How does an antibody hold a surface where charged side chains sit right beside small nonpolar patches and exposed backbone? Arginines need partners that make up for the water they lose, backbone groups need hydrogen bonds, and alanines and valines offer only a little surface to cover. That is the problem posed by our target, a GntR family regulatory protein from Micromonospora.

Here is the target sequence: MTPVPIPHSAQEIADDLTRRIGAGEFPRGARLPTYDALAVEYGSARRTVARAVDALKARGIVVGVPGSGTYVAEA

And here is the starting antibody Fv: VH: EVQLVQSGAEVKKPGASVKVSCKASGYTFTDGVIHWVRQAPGQGLEWIGGIIPELDKTFYRRKFQGRVTMTADTSTSTVYMELSSLRSEDTAVYYCARFDDEDTDEEYWGQGTLVTVSS VL: DVQVTQSPSSLSASVGDRVTITCRSSESLSEIIAKLAFSWYLHKPGKAPQLLIYEASTRASGVPDRFSGSGSGTDFTLTISSLQPEDFATYYCQQESPTRLTFGQGTKVEIK

Backbone model:
């Protein structure tokens, strides 16, 4: 694991994930990495990632499926 | 319903090793972290480390580095914590825990495993 | 490793008392990032720890209003506004880093 020097804020994470989804890194219907995996990637706490994903859910970009994960919305 | 079920109590001699299992059910076994936390008698909670099973990545508290090994078997949804070179101060209740992504205040803790180290 | 220093280590109180417990983190993060990473737990012997407060000030589901959390930066506080018989337990603050958990030393709240 390579540590990230500065933790990203929830807004920075949300903006970056939006960009990555829009660029096709995660196609429609694809599962996002877990909050723990994203926390490693962005150098942030799991709950910071959760707050970022909440913003994406509020915008209809992703949907959460309990016990399964978070998915890029189909439409 | 998500459940974490741990293996039973262990009694060990100093210098031995113990391997505690934590079996998950009721959710998709994914790349989220399974944490291990212990509490020795009269002591506070102490984080030992964690494992991300699908990434085969482990993170250990420095104090335990070199004595702890965490592994996973994704086919059985089970993680293991092995602690070697046991000492009497390793006597504790060991918990595994996983936190839910979608319900951010939902936490799943195993029932605890008592490990007793005595001569 | 991050260190979180909790005080007091124990206290004696009566039912109805107001109780305040504090924690200080060794890491200086932005106020927003630190708040999101900070939680409080209740722990009773023979039971798994129970989440009370997350994101510094948000009560977990089913946690009574008498529990409140506050704080920012490196200093965080748990307040129990009117102690009830079921509140005699050990309380832990906890700070999360990426994939890591750091618990305070605990505060044992005992009947006076």
């Amino acid at each position: 694991m390579t540590p990230v020097p500065i933790p990203h804020s929830a807004q920075e994470i949300a903006d970056d994930l939006t960009r990555r989804i829009g660029a096709g890194e995660f196609p429609r219907g694809a599962r996002l990495p877990t909050y723990d995996a994203l926390a490693v990637e962005y150098g942030s706490a799991r709950r910071t990632v959760a707050r970022a994903v909440d913003a994406l859910k509020a915008r209809g970009i992703v949907v959460g499926v309990p016990g399964s994960g978070t998915y890029v919305a189909e439409a | 319903e998500v459940q974490l079920v741990q293996s039973g109590a262990e009694v060990k001699k100093p210098g031995a090793s113990v391997k505690v299992s934590c079996k998950a059910s009721g959710y998709t076994f994914t790349d989220g972290v399974i944490h291990w936390v212990r509490q020795a008698p009269g002591q506070g909670l102490e984080w030992i480390g964690g494992i991300i099973p699908e990434l085969d990545k482990t993170f250990y508290r420095r104090k335990f580095q070199g004595r702890v090994t965490m592994t996973a078997d994704t086919s059985t949804s089970t993680v293991y914590m092995e602690l070697s070179s046991l000492r009497s101060e390793d006597t504790a209740v060991y918990y595994c825990a996983r936190f839910d992504d979608e319900d951010t205040d939902e936490e799943y803790w195993g029932q605890g495993t008592l490990v007793t180290v005595s001569s | 490793d991050v260190q979180v220093t909790q005080s007091p280590s124990s206290l004696s109180a009566s039912v109805g008392d107001r109780v305040t417990i504090t924690c200080r983190s060794s890491e200086s993060l932005s106020e927003i990032i630190a708040k999101l990473a900070f939680s409080w737990y209740l722990h009773k012997p023979g039971k798994a720890p129970q989440l009370l407060i997350y994101e510094a000030s948000t009560r977990a589901s089913g946690v009574p209003d008498r529990f409140s959390g506050s704080g920012s930066g490196t200093d965080f506080t748990l307040t129990i506004s009117s102690l009830q018989p079921e509140d005699f337990a050990t309380y832990y603050c906890q700070q999360e880093s990426p994939t890591r958990l750091t618990f305070g030393q605990g505060t044992k709240v005992e009947i006076k």

Antibody residues carry the label VH or VL, and numbering runs sequentially along each chain, without an antibody numbering scheme. Every structure and outcome here is computed, so statements about binding reflect the predicted quality of the interface and have not been tested by experiment. At each step we compare a variant with the template, the best design up to that point.

We begin in CDR-L3 with VL S97L, which ranks worse. The serine has no lasting contact with the target, and with leucine the complex cannot be modelled with confidence. That leaves us no contacts to explain the loss, and we keep the starting design.

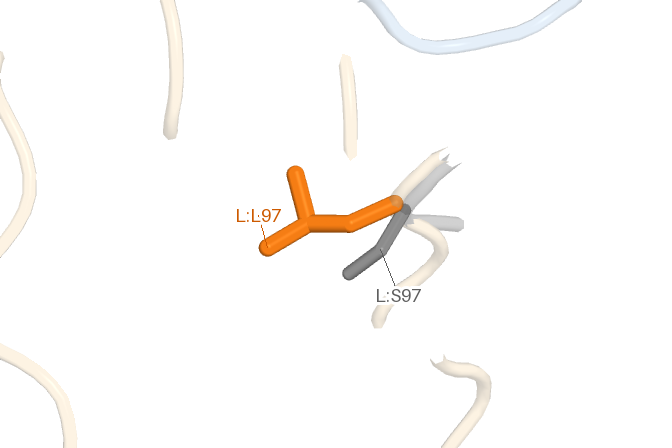
VL S97L, with the old side chain in gray and the new in orange; target residues, blue in close-ups, are too distant to be drawn here. Only one of the repeated predictions is pictured each time, with dashes for its possible hydrogen bonds; the text follows the consensus of the predictions, so the two can differ.

Next comes VL I33L, in CDR-L1, and it is predicted to improve binding. Isoleucine rests against target P7 and S9, whereas leucine only grazes target P7, H8, S9 and T48. Moving the branch away from the backbone may suit the loop, but these lighter contacts do not themselves explain the gain. The variant becomes the template.

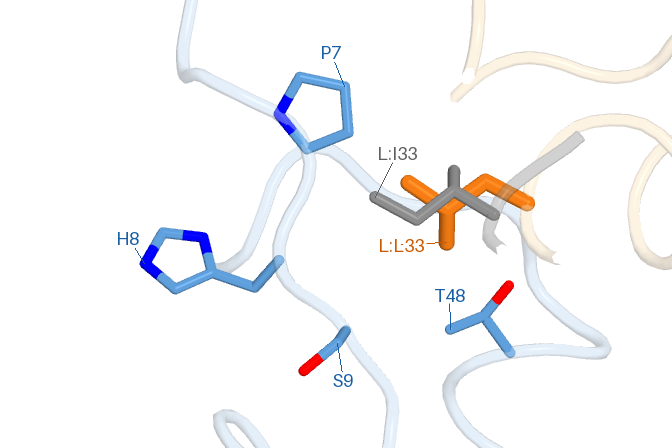
VL I33L beside target P7, H8, S9 and T48.

With VL E96D, in CDR-L3, predicted affinity decreases sharply. The glutamate lies against target R46, forms a salt bridge with it and hydrogen bonds to its backbone, despite the nearby negative charge of target D36. The aspartate variant has no reliable placement. Aspartate keeps the charge but is a methylene shorter, which suggests that reach matters here. The glutamate stays.

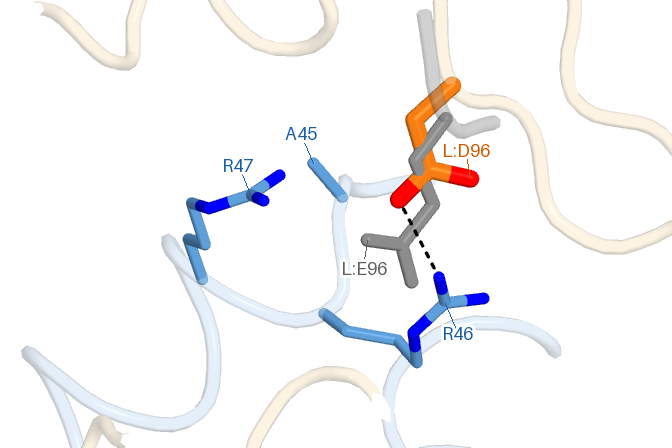
VL E96D with target A45, R46 and R47.

Back in CDR-L1, VL K35L is predicted to weaken binding. Neither lysine nor leucine makes steady contact with the target, so the interface offers no direct explanation. An effect on the loop's shape or solvation is possible. We keep the lysine.

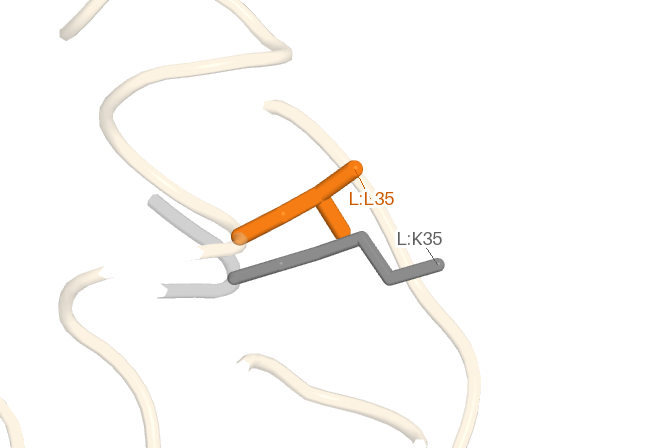
VL K35L, with no target residue near enough to be drawn.

Now we move to the framework, where VL Y54E ranks far worse. The tyrosine lies against target R47, and with glutamate no dependable complex emerges. You might expect an acid to suit an arginine, but an aromatic ring offers a broad face for that side chain to rest on, and charge alone apparently cannot replace it.

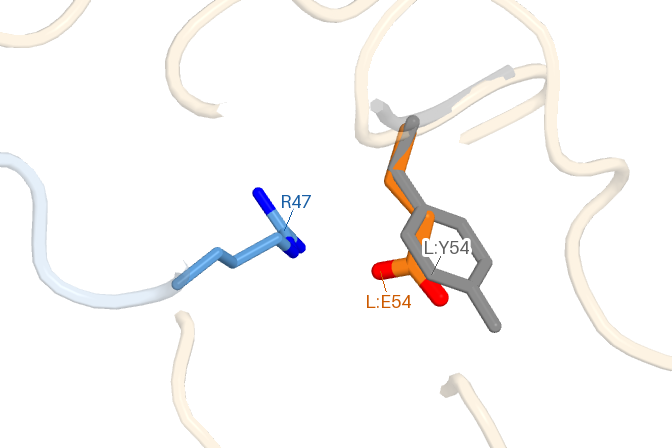
VL Y54E near target R47, with the variant laid onto the template's pose.

At the same position, VL Y54Q is predicted to impair binding severely. Glutamine is polar and neutral, yet again the antibody cannot be placed with confidence. The negative charge is therefore unlikely to be the whole trouble in the previous step. Both substitutions remove the ring that meets target R47, the likelier common cause, and the template keeps its tyrosine.

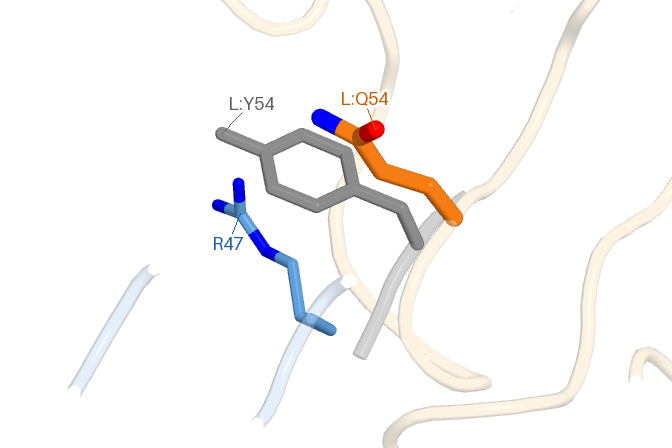
VL Y54Q near target R47.

Our next step, VL P98A in CDR-L3, is predicted to strengthen binding. Proline touches target A39, G43 and S44. Alanine stays against target G43 and makes a backbone-to-backbone hydrogen bond with target S44. Proline has no amide hydrogen and restricts the chain, so replacing it plausibly allows this pairing. Elsewhere, VH F59 meets target V40 and VH T104 gains contacts with target Y35 and R46, while VH E102 leaves target G64. We carry the alanine forward.

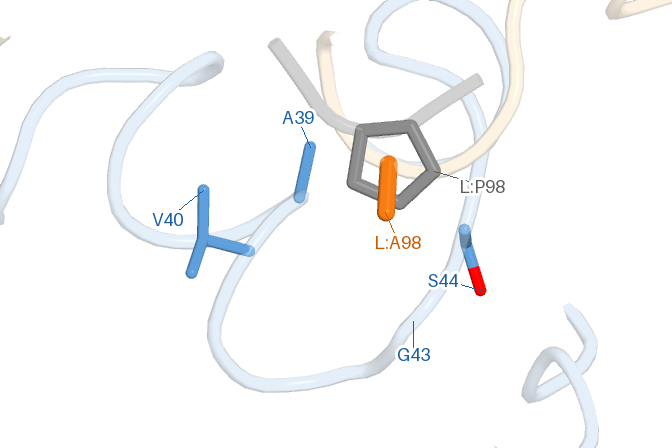
VL P98A with target A39, V40, G43 and S44.

Turning to CDR-H2, we have VH I52L, and predicted affinity increases. Isoleucine only brushes target A37 and V40, while leucine settles against target D36 and A37. Nearby, VH E54 gains hydrogen bonds to the side chain and backbone of target T34, although VH T104 loses its contact with target Y35. The two isomers have the same volume, so shape probably makes the difference. This is the new template.

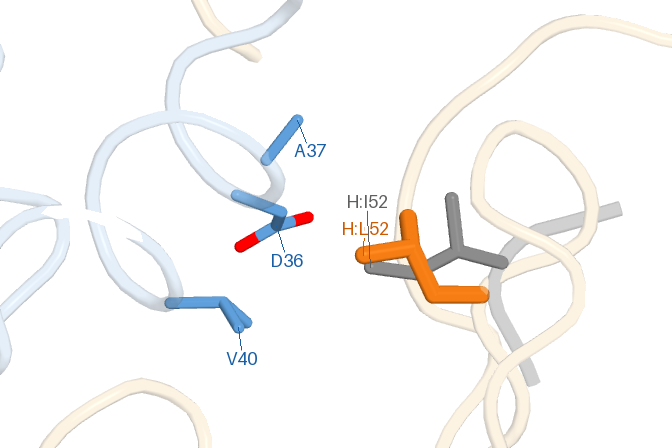
VH I52L beside target D36, A37 and V40.

In CDR-H3, VH D101N ranks about the same. The aspartate lies against target Y35 and hydrogen bonds to its backbone, but sits near the like charge of target D36. Asparagine keeps the former contacts and turns that repulsion into hydrogen bonding. Other contacts shift both ways: VL E96 gains a salt bridge to target R46, while VH D100 loses a hydrogen bond to it. The changes may cancel, and the template stands.

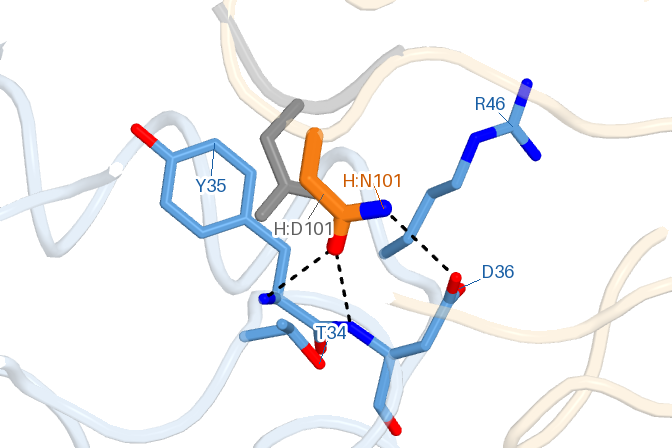
VH D101N with target T34, Y35, D36 and R46.

We return to CDR-L3 for VL E96G, which is predicted to weaken binding greatly. In the template, glutamate contacts target A45 and R46 and hydrogen bonds to the arginine's backbone. Glycine has no side chain to do this, and its complex is too uncertain to interpret. Together with the aspartate result, this points to a need for glutamate's full length, so we retain it.

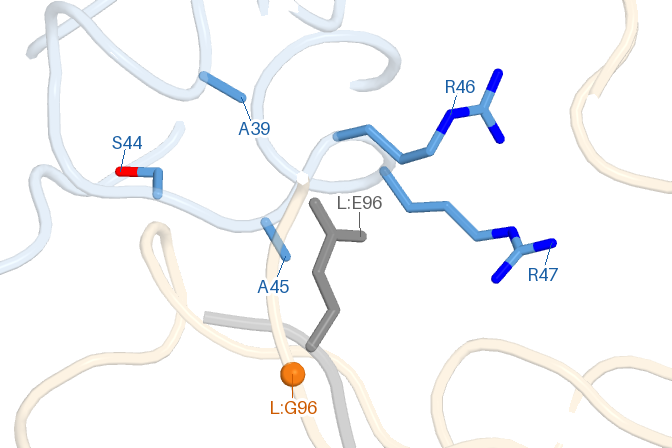
VL E96G laid onto the template's pose, with target A39, S44, A45, R46 and R47.

In the same loop, VL A98T leaves predicted affinity essentially unchanged. Like alanine, threonine sits against target G43 and hydrogen bonds to the backbone of target S44, and it adds a bond to the backbone of target G43. Both residues have the amide hydrogen that proline lacks, which fits the idea that the main chain is what counts here. Alanine remains in the template.

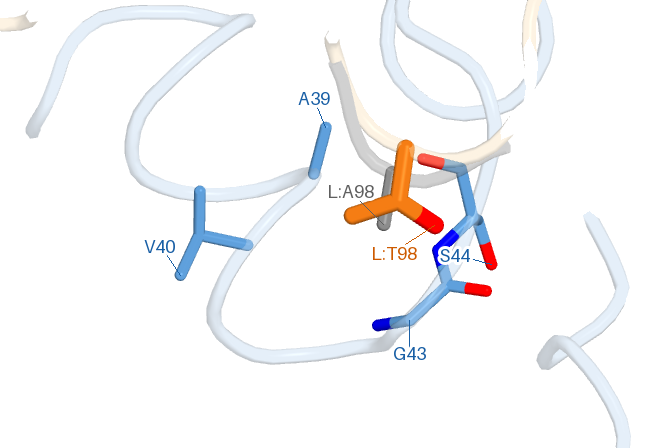
VL A98T with target A39, V40, G43 and S44.

The substitution VH E54H, in CDR-H2, ranks far worse. Glutamate hydrogen bonds to both the side chain and the backbone of target T34, whereas histidine finds no stable partner. Its neighbours suffer too, as VH L52 loses target D36 and VH L55 loses target A37. The carboxylate seems to anchor this stretch of the loop, and we keep it.

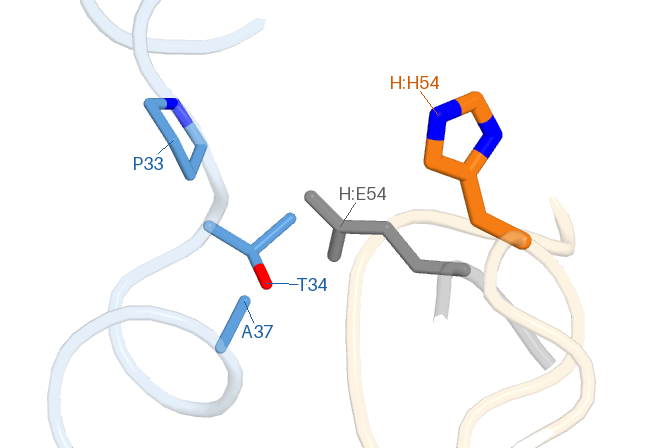
VH E54H near target P33, T34 and A37.

With VL L33E, in CDR-L1, the ranking hardly moves. Leucine in this template rests on target P7. Glutamate instead touches target S9 and hydrogen bonds to target T48 and the backbone of target A10, while VH E102 loses its hydrogen bond to target T70. Polar contacts can apparently stand in for a nonpolar one here, without a net gain. Leucine stays.

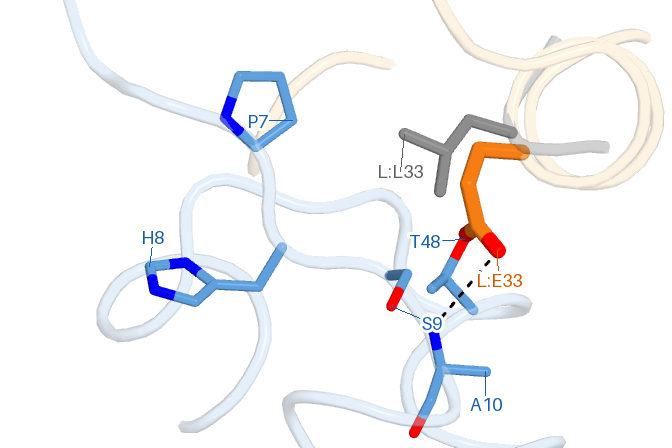
VL L33E with target P7, H8, S9, A10 and T48.

Now take a pair in CDR-L3, VL S97L + VL T99V, which is predicted to improve binding. Where serine had no steady partner, VL L97 meets target A45. VL V99 covers target D36 and V40 as the threonine did, with a methyl in place of the hydroxyl. VL E96 also no longer sits close to target D36, and VL L33 gains target S9, though VH T104 loses a hydrogen bond to target R46.

More nonpolar surface plausibly suits this patch. But VL S97L alone ranked worse on an earlier template, and we have not seen VL T99V alone, so we cannot credit either one. Both go into the template.

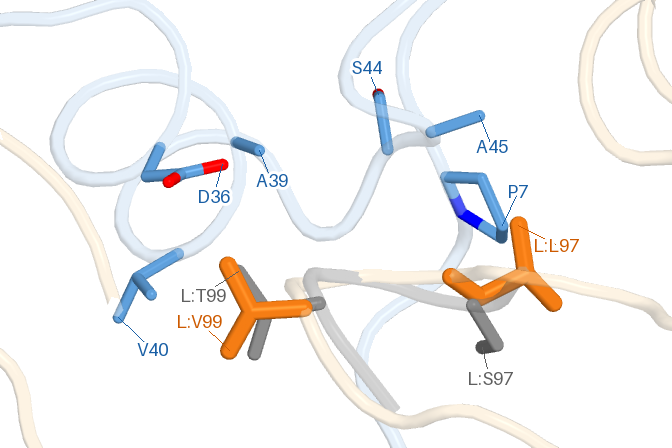
VL S97L + VL T99V with target P7, D36, A39, V40, S44 and A45.

In CDR-H3, VH D101I makes little difference to predicted binding. Here the aspartate contacts target Y35, hydrogen bonds to its backbone and forms a salt bridge with target R46. Isoleucine merely skims target R31, Y35 and G67 to G69. VH E102 also loses its salt bridge with target K57, but new contacts from VH L55 to target V40 and from VH T104 to target Y35 and R46 may compensate. We keep the aspartate.

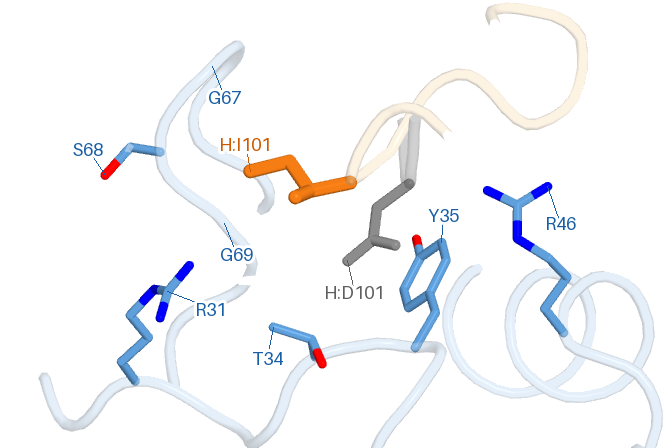
VH D101I among target R31, T34, Y35, R46 and G67 to G69.

Along the same loop, VH F99S ranks about level with the template. Phenylalanine lies against target R46 and hydrogen bonds to it through its own backbone, while serine scarcely reaches it. VH E102 picks up target P66, and VH T104 trades side-by-side contact with target R47 for target Y35. This ring appears dispensable, but the substitution is not carried forward.

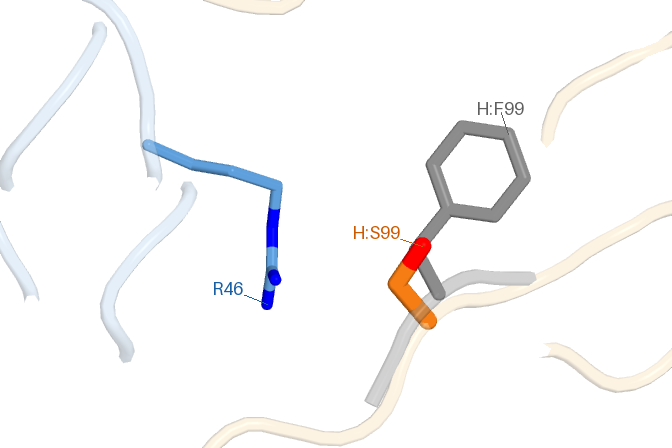
VH F99S beside target R46.

For VH F99Y, predicted affinity is also about the same. Tyrosine preserves the close contact with target R46, without the backbone hydrogen bond. VH D101 gains target T34 and loses its salt bridge to target R46. The added hydroxyl brings no evident benefit, and phenylalanine stays.

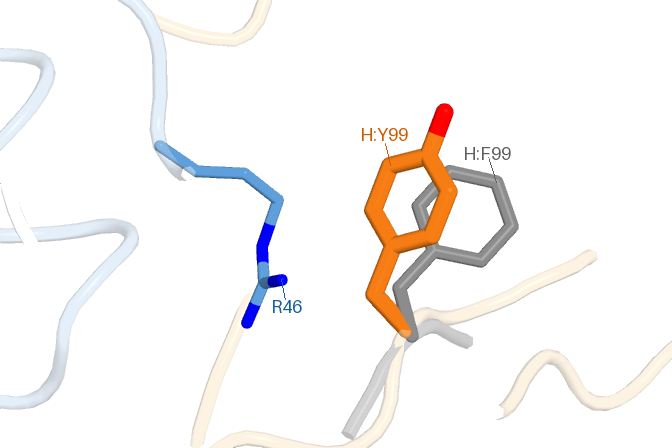
VH F99Y beside target R46.

The best design overall therefore carries VH I52L + VL I33L + VL S97L + VL P98A + VL T99V. It ranks far better than the start, and its interface is predicted with confidence.

Here is its sequence: VH: EVQLVQSGAEVKKPGASVKVSCKASGYTFTDGVIHWVRQAPGQGLEWIGGILPELDKTFYRRKFQGRVTMTADTSTSTVYMELSSLRSEDTAVYYCARFDDEDTDEEYWGQGTLVTVSS VL: DVQVTQSPSSLSASVGDRVTITCRSSESLSEILAKLAFSWYLHKPGKAPQLLIYEASTRASGVPDRFSGSGSGTDFTLTISSLQPEDFATYYCQQELAVRLTFGQGTKVEIK

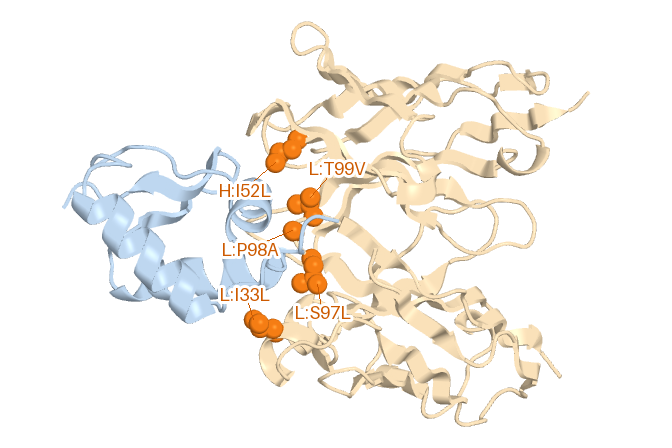
The whole final complex, with the target in pale blue, the antibody in pale orange and the side chains that differ from the start as orange spheres.

So what does this target want from a binder? The predictions most clearly favor a full-length glutamate at VL 96 against target A45 and R46, a tyrosine ring at VL 54 against target R47, and a glutamate at VH 54 to accept hydrogen bonds from target T34. Around these, modelled salt bridges join VH D31 to target R31, VH E102 to target K57 and VL E55 to target R51, although no substitution tests them directly.

For fit, the predictions prefer leucine to isoleucine at VH 52 and VL 33, with glutamate also tolerated at the latter. They favor alanine or threonine at VL 98, next to the backbone of target S44, and the nonpolar pair VL L97 and VL V99 over target A45 and V40. VH 99 and VH 101 accept quite different side chains despite their contacts.

The same predictions advise against shortening VL E96, trading the ring of VL Y54 for a flexible polar side chain, or placing histidine at VH 54, proline at VL 98 or leucine at VL 35. On this charged surface, they favor side chains with suitable reach and shape over charge matching alone.